The antibody Fv studied here covered a surface of DNA gyrase from Eubacteriales formed mainly by a pair of strands and the loop that joins them, with a second loop and the edge of a helix alongside. The surface mixed exposed backbone and small hydrophobic side chains with several arginines and lysines, and it had an acidic patch at one side. All structures and binding outcomes described below came from computation, and none was measured at the bench.

Target sequence: MSIALRNRREAYDQIEPKRPNRKAMILDVLTSGDPGGMTADEIGEKLVSEGKIPTNSPNFTRPRLTEMKAEGKVMIVGRRPGKSGCNTAVWKVKR

Starting heavy and light chains: VH: QVQLVQSGAEVKKPGSSVKVSCKASGGSFNRNTFSWVRQAPGQGLEWMGGIFPLSDYTNYAQKFQGRVTITADESTSTAYMELSSLRSEDTAVYYCARFDVSETQPGYVTIVWGQGTLVTVSS VL: AIRMTQSPSSVSASVGDRVTITCRASQGIYKNLAWYQQKPGRAPKLLISTASNLQSGVPSRFSGGGSGRGFTLTISSLQLEDFATYYCQQYRDFSWTFGQGTKVEIK

A model of the two together, with the target as the first chain:
């Protein structure tokens, strides 16, 4: 196994976790993070800062939030400007 | 124009409850958060709690947890705040306020206030 | 809860003076900050949203600045009608919090 192949494999595993792990990561951030709720962008930034994902991609966070909302695990509790200044949904764990 | 109109002043005895209404006109009733804020004579502004009507999510300040109930009725475009077990220190002007997020101007927000409702608690 | 610390508690000033009020948040709130003016017997009047966005009908002598944790409200040339109490408010959280207020009085 070449060093280049191993390094590529390790980077891939770190960058793109499996979908069930993505939902668990998002739920952990929402549960242990800001009690006021978080936007999708804020969740992604938290995951990057914790070293759990390499980059804050909307394709990682938004689809998982939509899926979990349909599953009754999370809810939208309001809308407000996020970091970019654009109005966006605020998410919390549904109890 | 967005407008919040509150119910009139009330005089209450200690131990009773009060329910204040806040009728909204203009903007989206369901997609904008209502908050209740009170101000005792000569004091600052104190957030009590709020509701996001679309999801029926409520949250209350710890100080009022267990005594305050906030509800919203879309059919009448009215939010309500009920405070129970009243004490003399609950004498205040009670405001509803709505955090309005623009549907047409990205990033634009405003906060609209009702006129206030004086609640006097005296024996 | 995000604590908002406002200073000064009061300021005595003359017409024409520049008045600066500061507000600090206990954590980052981006620009999710509002400033209010309140006169006795009146509901709070929104002056500024988004830390610096002047509301319609508010005189241009009012300005706001800051982001993250530190914010200012400035009245560049105080007018007689500006004697009031001023409050900051964060709305980054569902649970709003307000500064303690700054009373602006005539000297």
């Amino acid at each position: 196994m070449s060093i280049a192949l191993r390094n590529r494999r390790e980077a891939y595993d770190q960058i793109e976790p499996k979908r069930p792990n993505r939902k668990a990561m998002i739920l952990d951030v929402l549960t242990s993070g800001d009690p006021g709720g978080m936007t999708a962008d804020e969740i992604g930034e938290k995951l990057v800062s914790e070293g759990k994902i390499p980059t804050n991609s909307p394709n990682f966070t938004r689809p998982r939030l939509t899926e979990m909302k349909a599953e009754g695990k999370v809810m939208i509790v309001g809308r407000r400007p996020g970091k970019s200044g654009c109005n966006t949904a605020v998410w919390k764990v549904k109890r | 124009q967005v407008q919040l109109v509150q119910s009139g002043a009330e005089v209450k005895k200690p131990g009773s409850s009060v329910k204040v209404s806040c009728k909204a006109s203009g903007g989206s009733f369901n997609r904008n958060t209502f908050s209740w804020v009170r101000q005792a004579p000569g004091q600052g502004l104190e957030w009590m709690g709020g509701i996001f009507p679309l999801s029926d999510y409520t949250n209350y300040a710890q100080k009022f947890q267990g005594r305050v109930t906030i509800t919203a009725d879309e059919s009448t475009s009215t939010a309500y705040m009920e405070l129970s077990s009243l004490r003399s220190e609950d004498t205040a002007v009670y405001y509803c306020a709505r955090f309005d997020v623009s549907e047409t101007q990205p990033g634009y927000v405003t906060i609209v206030w009702g006129q206030g409702t004086l609640v006097t608690v005296s024996s | 809860a995000i604590r908002m610390t406002q200073s000064p508690s009061s300021v005595s000033a003359s017409v024409g003076d520049r008045v600066t009020i500061t507000c600090r948040a206990s954590q980052g709130i981006y620009k999710n900050l509002a400033w209010y003016q309140q006169k006795p017997g009146r509901a709070p009047k929104l002056l500024i949203s988004t830390a610096s966005n002047l509301q319609s009908g508010v005189p241009s002598r009012f300005s706001g600045g800051g982001s993250g944790r530190g914010f200012t409200l400035t009245i560049s040339s105080l007018q007689l009608e500006d004697f009031a109490t001023y409050y900051c408010q964060q709305y980054r959280d569902f649970s709003w919090t307000f500064g303690q207020g700054t009373k602006v009085e005539i000297k």

Residues were numbered sequentially along each chain, and those without a heavy-chain or light-chain label belong to the target. In the starting model, CDR-H2 lay across M75 to G78, CDR-H3 reached R79, R80, P81 and N87, and the light chain met E42, D34 and the stretch from R80 to K83. Each variant was compared with the parent sequence, meaning the best design up to that point.

The first variant, heavy-chain Y57→L / light-chain Q27→H, was predicted to diminish binding sharply. Heavy-chain Y57, in CDR-H2, had rested against M75, V77 and K92 and formed a hydrogen bond to K92, whereas light-chain Q27, in CDR-L1, had only grazed D34. The variant could not be placed reliably on the target. Loss of the broad aromatic ring was the likelier cause, although the edits were not tested separately.

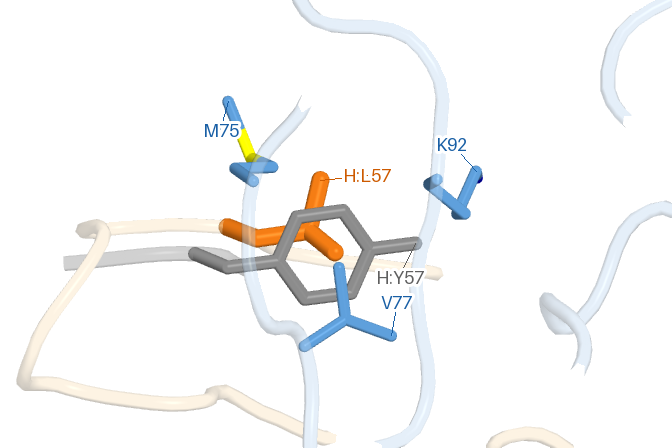
Heavy-chain Y57→L beside M75, V77 and K92, with the old side chain in gray, the new one in orange and target residues in blue. Here and below, any dashes link polar atoms that lie close in one sampled model; the text goes by what most predictions agree on, which may be fewer bonds.

Heavy-chain F52→N / light-chain Y30→K was also predicted to diminish binding greatly. In CDR-H2, heavy-chain F52 had covered the nonpolar run of I76, V77 and G78, a poor setting for a small polar amide. Light-chain Y30, in CDR-L1, had hydrogen-bonded to E42 and leaned on G82 and K83. Lysine might have paired with E42, but it lacked the ring and would have brought positive charge near K83. No dependable complex emerged, and either edit could have been responsible.

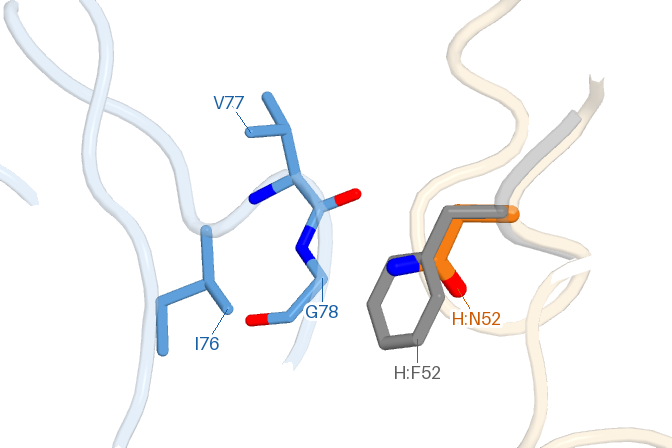
Heavy-chain F52→N near I76, V77 and G78, with the variant overlaid on the earlier design's pose.

The single edit light-chain N32→I was predicted to diminish binding severely. This CDR-L1 asparagine had formed a hydrogen bond to the backbone of P81, which an isoleucine side chain cannot do. The binding mode became uncertain, suggesting that the position needed a polar group or had no room for a branched one.

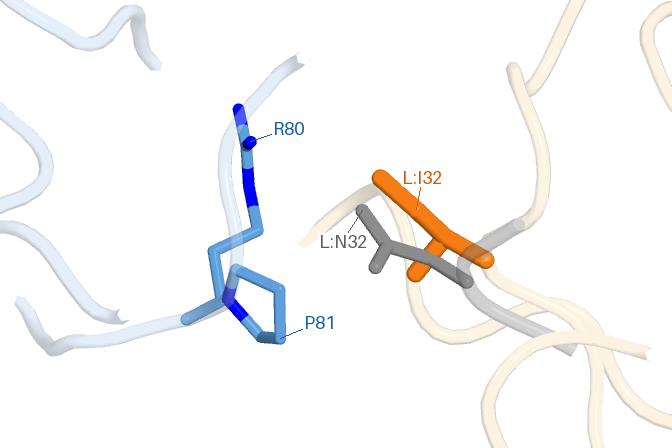
Light-chain N32→I near R80 and P81, with the variant overlaid on the earlier design's pose.

With heavy-chain Y57→F / G107→P, binding was predicted to diminish steeply. Phenylalanine kept the ring that had met M75, V77 and K92 but gave up the hydroxyl that bonded to K92. Heavy-chain G107, in CDR-H3, had lightly touched P81, G85, C86 and N87, and proline there would have restricted the loop's backbone. With no reliable model of the complex, the two effects could not be separated.

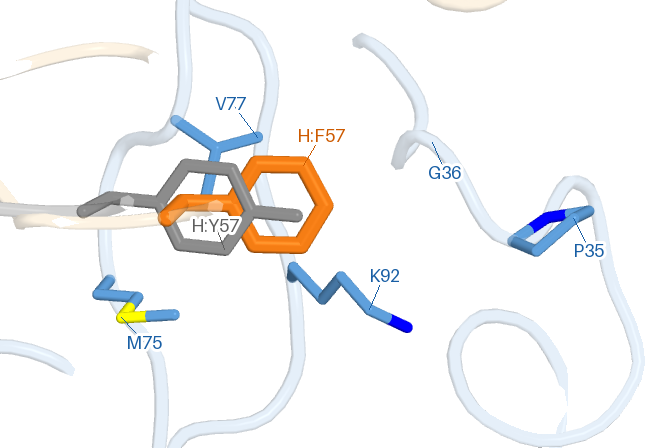
Heavy-chain Y57→F among P35, G36, M75, V77 and K92.

Heavy-chain F52→V was predicted to diminish binding by a wide margin, and it left the Fv without a well-defined position on the target. Valine is hydrophobic but much shorter than phenylalanine, so it probably could not span I76, V77 and G78. Nonpolar character alone appeared insufficient.

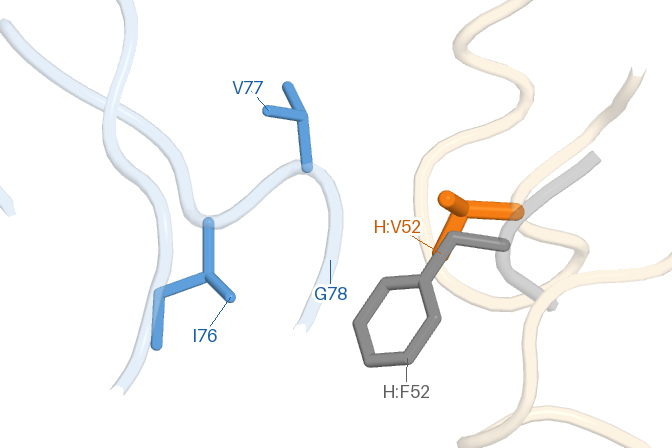
Heavy-chain F52→V next to I76, V77 and G78.

Heavy-chain G107→W was predicted to boost binding, and this variant became the parent sequence. Like the glycine before it, the tryptophan only brushed G85, C86 and N87. The gain appeared next door, where the backbone of heavy-chain P106 now hydrogen-bonded to N87, including to its main chain. Replacing a flexible glycine with a bulky residue may have settled CDR-H3 into a shape that suited this edge of the target.

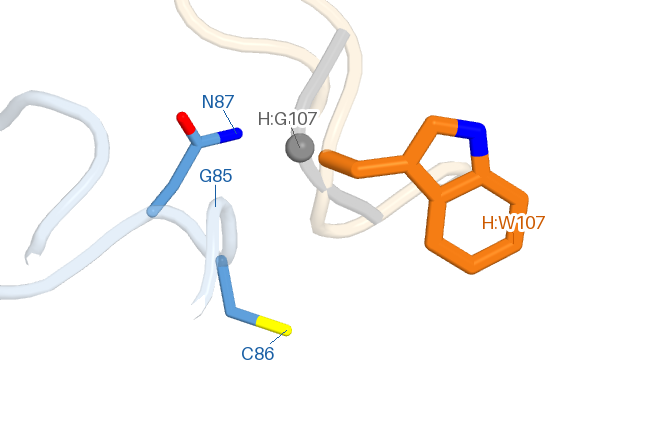
Heavy-chain G107→W alongside G85, C86 and N87.

For heavy-chain P106→A / light-chain D93→E, the prediction was greatly diminished binding. Alanine removed the ring that constrained the backbone at heavy-chain P106, just where it bonded to N87. In CDR-L3, light-chain D93 had sat near the similarly charged D34, and glutamate kept that charge on a longer side chain. No trustworthy pose was found, so neither explanation could be checked in this variant.

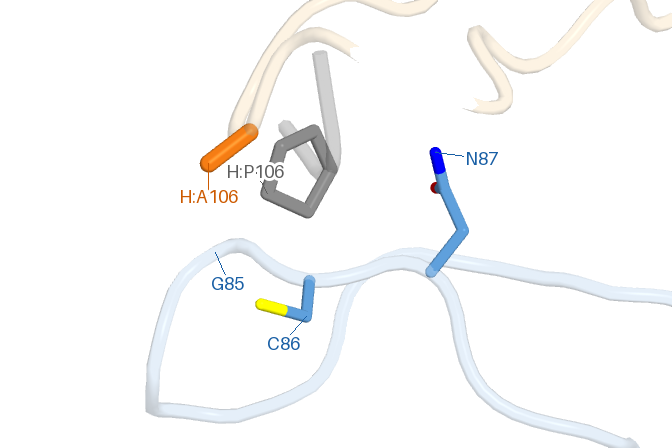
Heavy-chain P106→A beside G85, C86 and N87.

Heavy-chain F52→V, introduced this time alongside heavy-chain W107, was predicted to diminish binding drastically. Once more the complex could not be modelled with confidence. The added bonding at N87 evidently did not compensate for removing the ring from I76, V77 and G78.

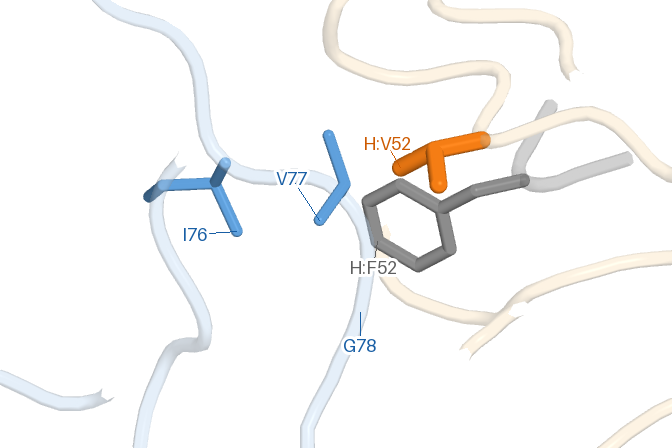
Heavy-chain F52→V with I76, V77 and G78 drawn.

Combining heavy-chain Y57→I / light-chain Y30→E was predicted to diminish binding strongly. Both edits removed aromatic rings, the first from V77 and K92 and the second from E42, G82 and K83. Glutamate would also have put a negative charge where tyrosine had hydrogen-bonded to the acidic E42. Such repulsion was plausible, but the variant yielded no convincing pose and neither edit could be singled out.

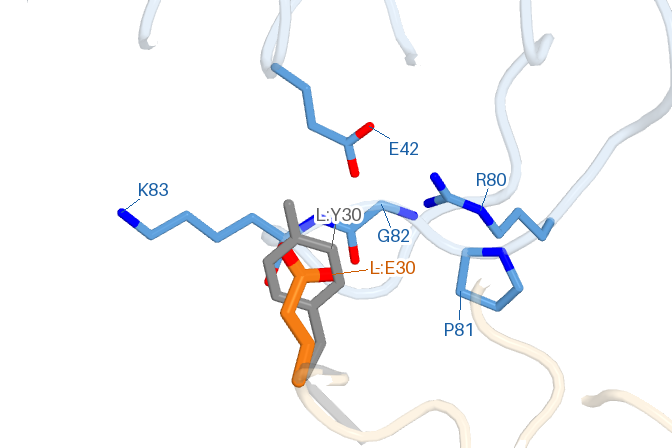
Light-chain Y30→E near E42, G82 and K83, with the variant overlaid on the earlier design's pose.

On its own, light-chain Y30→L was predicted to diminish binding. Leucine kept no consistent contact with the target, so the hydrogen bond to E42 and the packing against E42, G82 and K83 were gone. Light-chain N32 also lost its bond to P81, and heavy-chain P106 its bonding to N87. CDR-H3 found other contacts, with heavy-chain S102 bonding to N87, P106 resting on G85 and W107 on P81, but these apparently did not cover the loss.

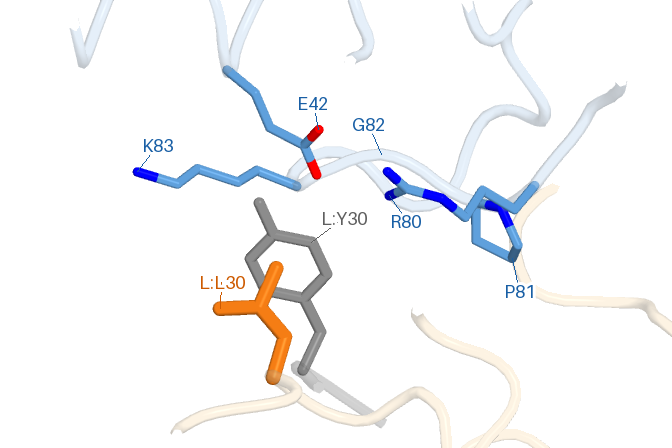
Light-chain Y30→L near E42, G82 and K83.

Light-chain Y30→S was predicted to diminish binding more severely. Serine retained a hydroxyl but was presumably too short to reach E42, and it made no lasting contact. Heavy-chain W107 settled against G85, while heavy-chain P106 and Y108 both lost their backbone bonds to N87. Together with the leucine variant, this suggested that the tyrosine helped to seat the whole Fv, since its removal disturbed the other chain as well.

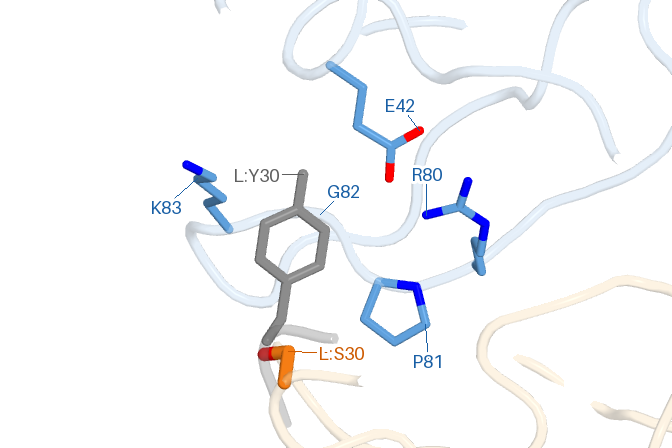
Light-chain Y30→S near E42, G82 and K83.

Heavy-chain P106→A alone was predicted to diminish binding substantially. The alanine lay against G85 and no longer bonded to N87. Heavy-chain Y108 lost its bond to N87 too, and light-chain Y30 let go of E42 and G82. New contacts from heavy-chain S102 to N87 and from heavy-chain W107 to P81 and S84 did not offset this. Because alanine offers the same backbone carbonyl, the proline's value probably lay in holding the loop in shape.

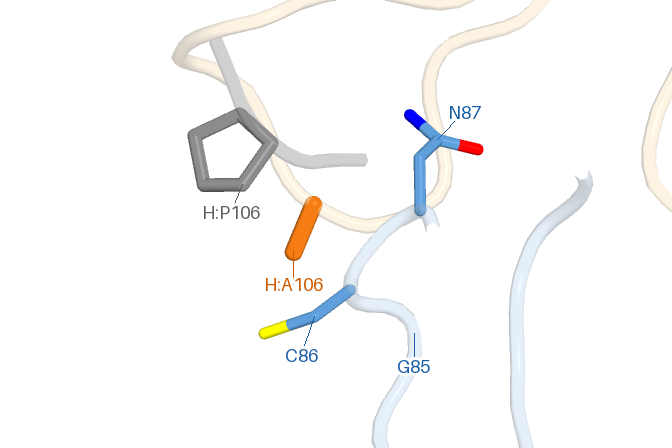
Heavy-chain P106→A with G85, C86 and N87 drawn.

The pair heavy-chain R31→E / Y57→F was predicted to boost binding and was carried forward into the parent sequence. Heavy-chain R31, in CDR-H1, had packed against R79 and made a backbone hydrogen bond to it, at the price of bringing like charges together. Glutamate removed that repulsion, although it made no stable contact in this model. Heavy-chain F57 lost the hydrogen bond to K92 but still lay against V77 and K92 and now reached G36. Light-chain F94 also met G36, and light-chain Y91 met P81. The gain came despite the loss of the salt bridge from heavy-chain E103 to R79 and of the contacts between light-chain Y30 and E42, and this variant could not show how much each edit contributed.

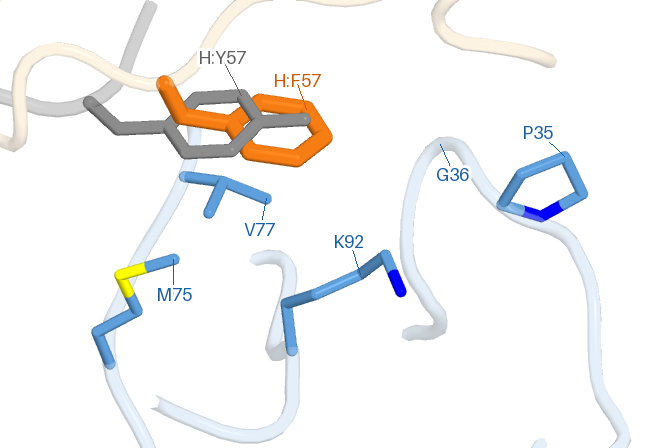
Heavy-chain Y57→F surrounded by P35, G36, M75, V77 and K92.

Heavy-chain P106→I / light-chain N32→V was predicted to diminish binding heavily, with no credible pose remaining. The first edit removed the proline whose backbone bonded to N87, and the second removed the amide that bonded to P81 and packed against it. Both positions had already responded poorly to single edits, so either or both could have accounted for the result.

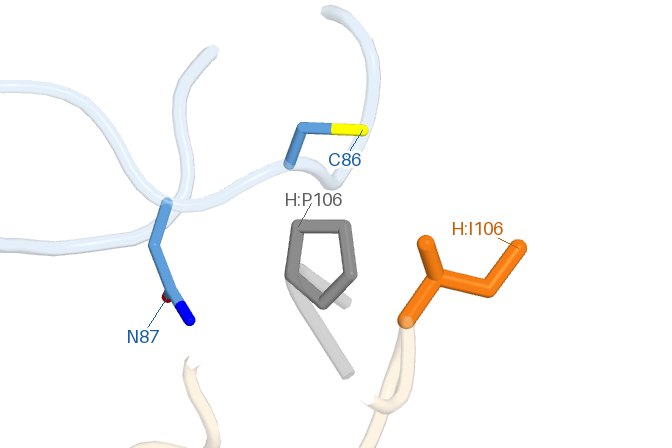
Heavy-chain P106→I near C86 and N87, with the variant overlaid on the earlier design's pose.

Binding was predicted to be boosted by heavy-chain F99→L, which was adopted into the parent sequence. The CDR-H3 phenylalanine had pressed against R80 and P81, whereas leucine only skimmed R79 and R80. Elsewhere, heavy-chain E31 came to rest against R79 and light-chain Y30 regained its hydrogen bond to E42. The local contacts did not explain the improvement, but the smaller side chain may have let the surrounding loops fit more closely.

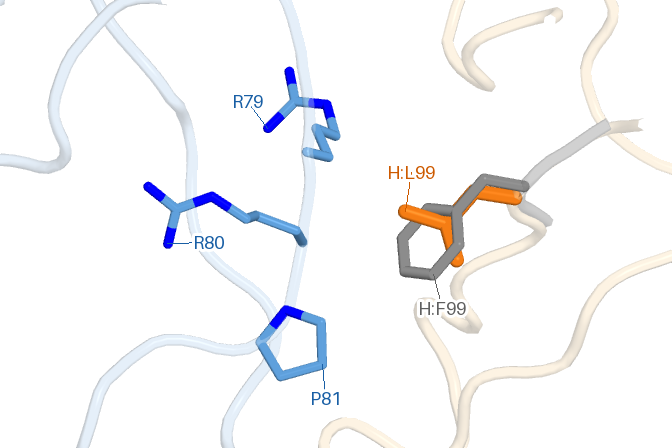
Heavy-chain F99→L beside R79, R80 and P81.

The reversion heavy-chain F57→Y was predicted to diminish binding markedly. Tyrosine restored the hydrogen bond to K92 and stayed against V77 and K92, but it lost G36. Heavy-chain E31 and V101 came away from R79, with the valine moving onto P81, and heavy-chain P106 lost its main-chain bond to N87 while shifting onto G85 and C86. Accommodating the hydroxyl seemed to displace the heavy chain. This comparison isolated a preference for phenylalanine in this background and suggested that proline at heavy-chain 107 had been the main difficulty in the earlier Y57→F / G107→P variant.

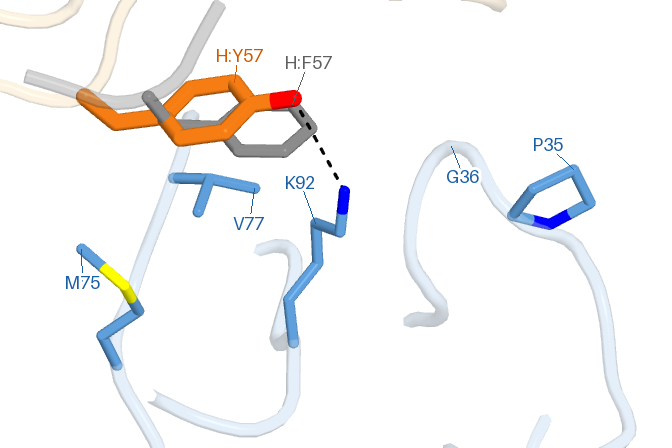
Heavy-chain F57→Y among P35, G36, M75, V77 and K92.

The best design overall carried heavy-chain R31→E / Y57→F / F99→L / G107→W with an unchanged light chain, and it was predicted to bind far better than the starting Fv. Its interface was modelled with confidence and showed heavy-chain E31 in a salt bridge with R79 and heavy-chain W107 packed against G85 and C86.

Final heavy and light chains: VH: QVQLVQSGAEVKKPGSSVKVSCKASGGSFNENTFSWVRQAPGQGLEWMGGIFPLSDFTNYAQKFQGRVTITADESTSTAYMELSSLRSEDTAVYYCARLDVSETQPWYVTIVWGQGTLVTVSS VL: AIRMTQSPSSVSASVGDRVTITCRASQGIYKNLAWYQQKPGRAPKLLISTASNLQSGVPSRFSGGGSGRGFTLTISSLQLEDFATYYCQQYRDFSWTFGQGTKVEIK

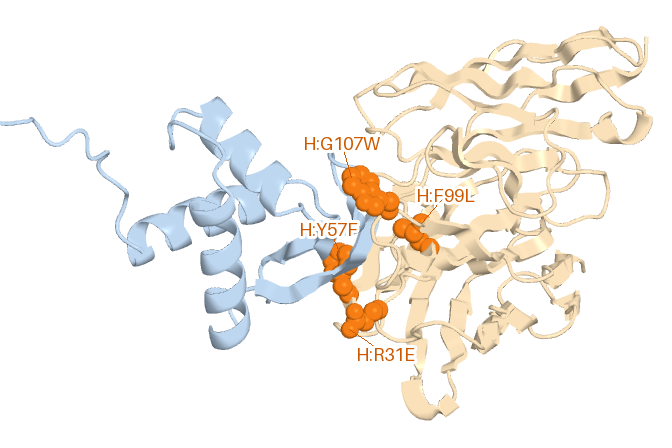
The whole final complex, with the target in pale blue, the binder in pale orange and side chains that differ from the start as orange spheres.

Taken together, the predictions favored aromatic rings at three positions: heavy-chain F52 over I76 to G78, heavy-chain F57 against G36, V77 and K92, and light-chain Y30 between E42 and K83. In CDR-H3 they favored proline at 106 and tryptophan at 107, which appeared to present the loop's backbone to N87, and the smaller leucine over phenylalanine at 99. The amide of light-chain N32 suited the backbone of P81. An acidic residue at heavy-chain 31 complemented R79, although that edit was never isolated, and light-chain R92 paired with E42 in the model but was never varied. The predictions argued against smaller side chains in place of the three rings, hydrophobic replacements for light-chain N32, removal of heavy-chain P106, and restoring the hydroxyl at heavy-chain 57 once the other edits were in place.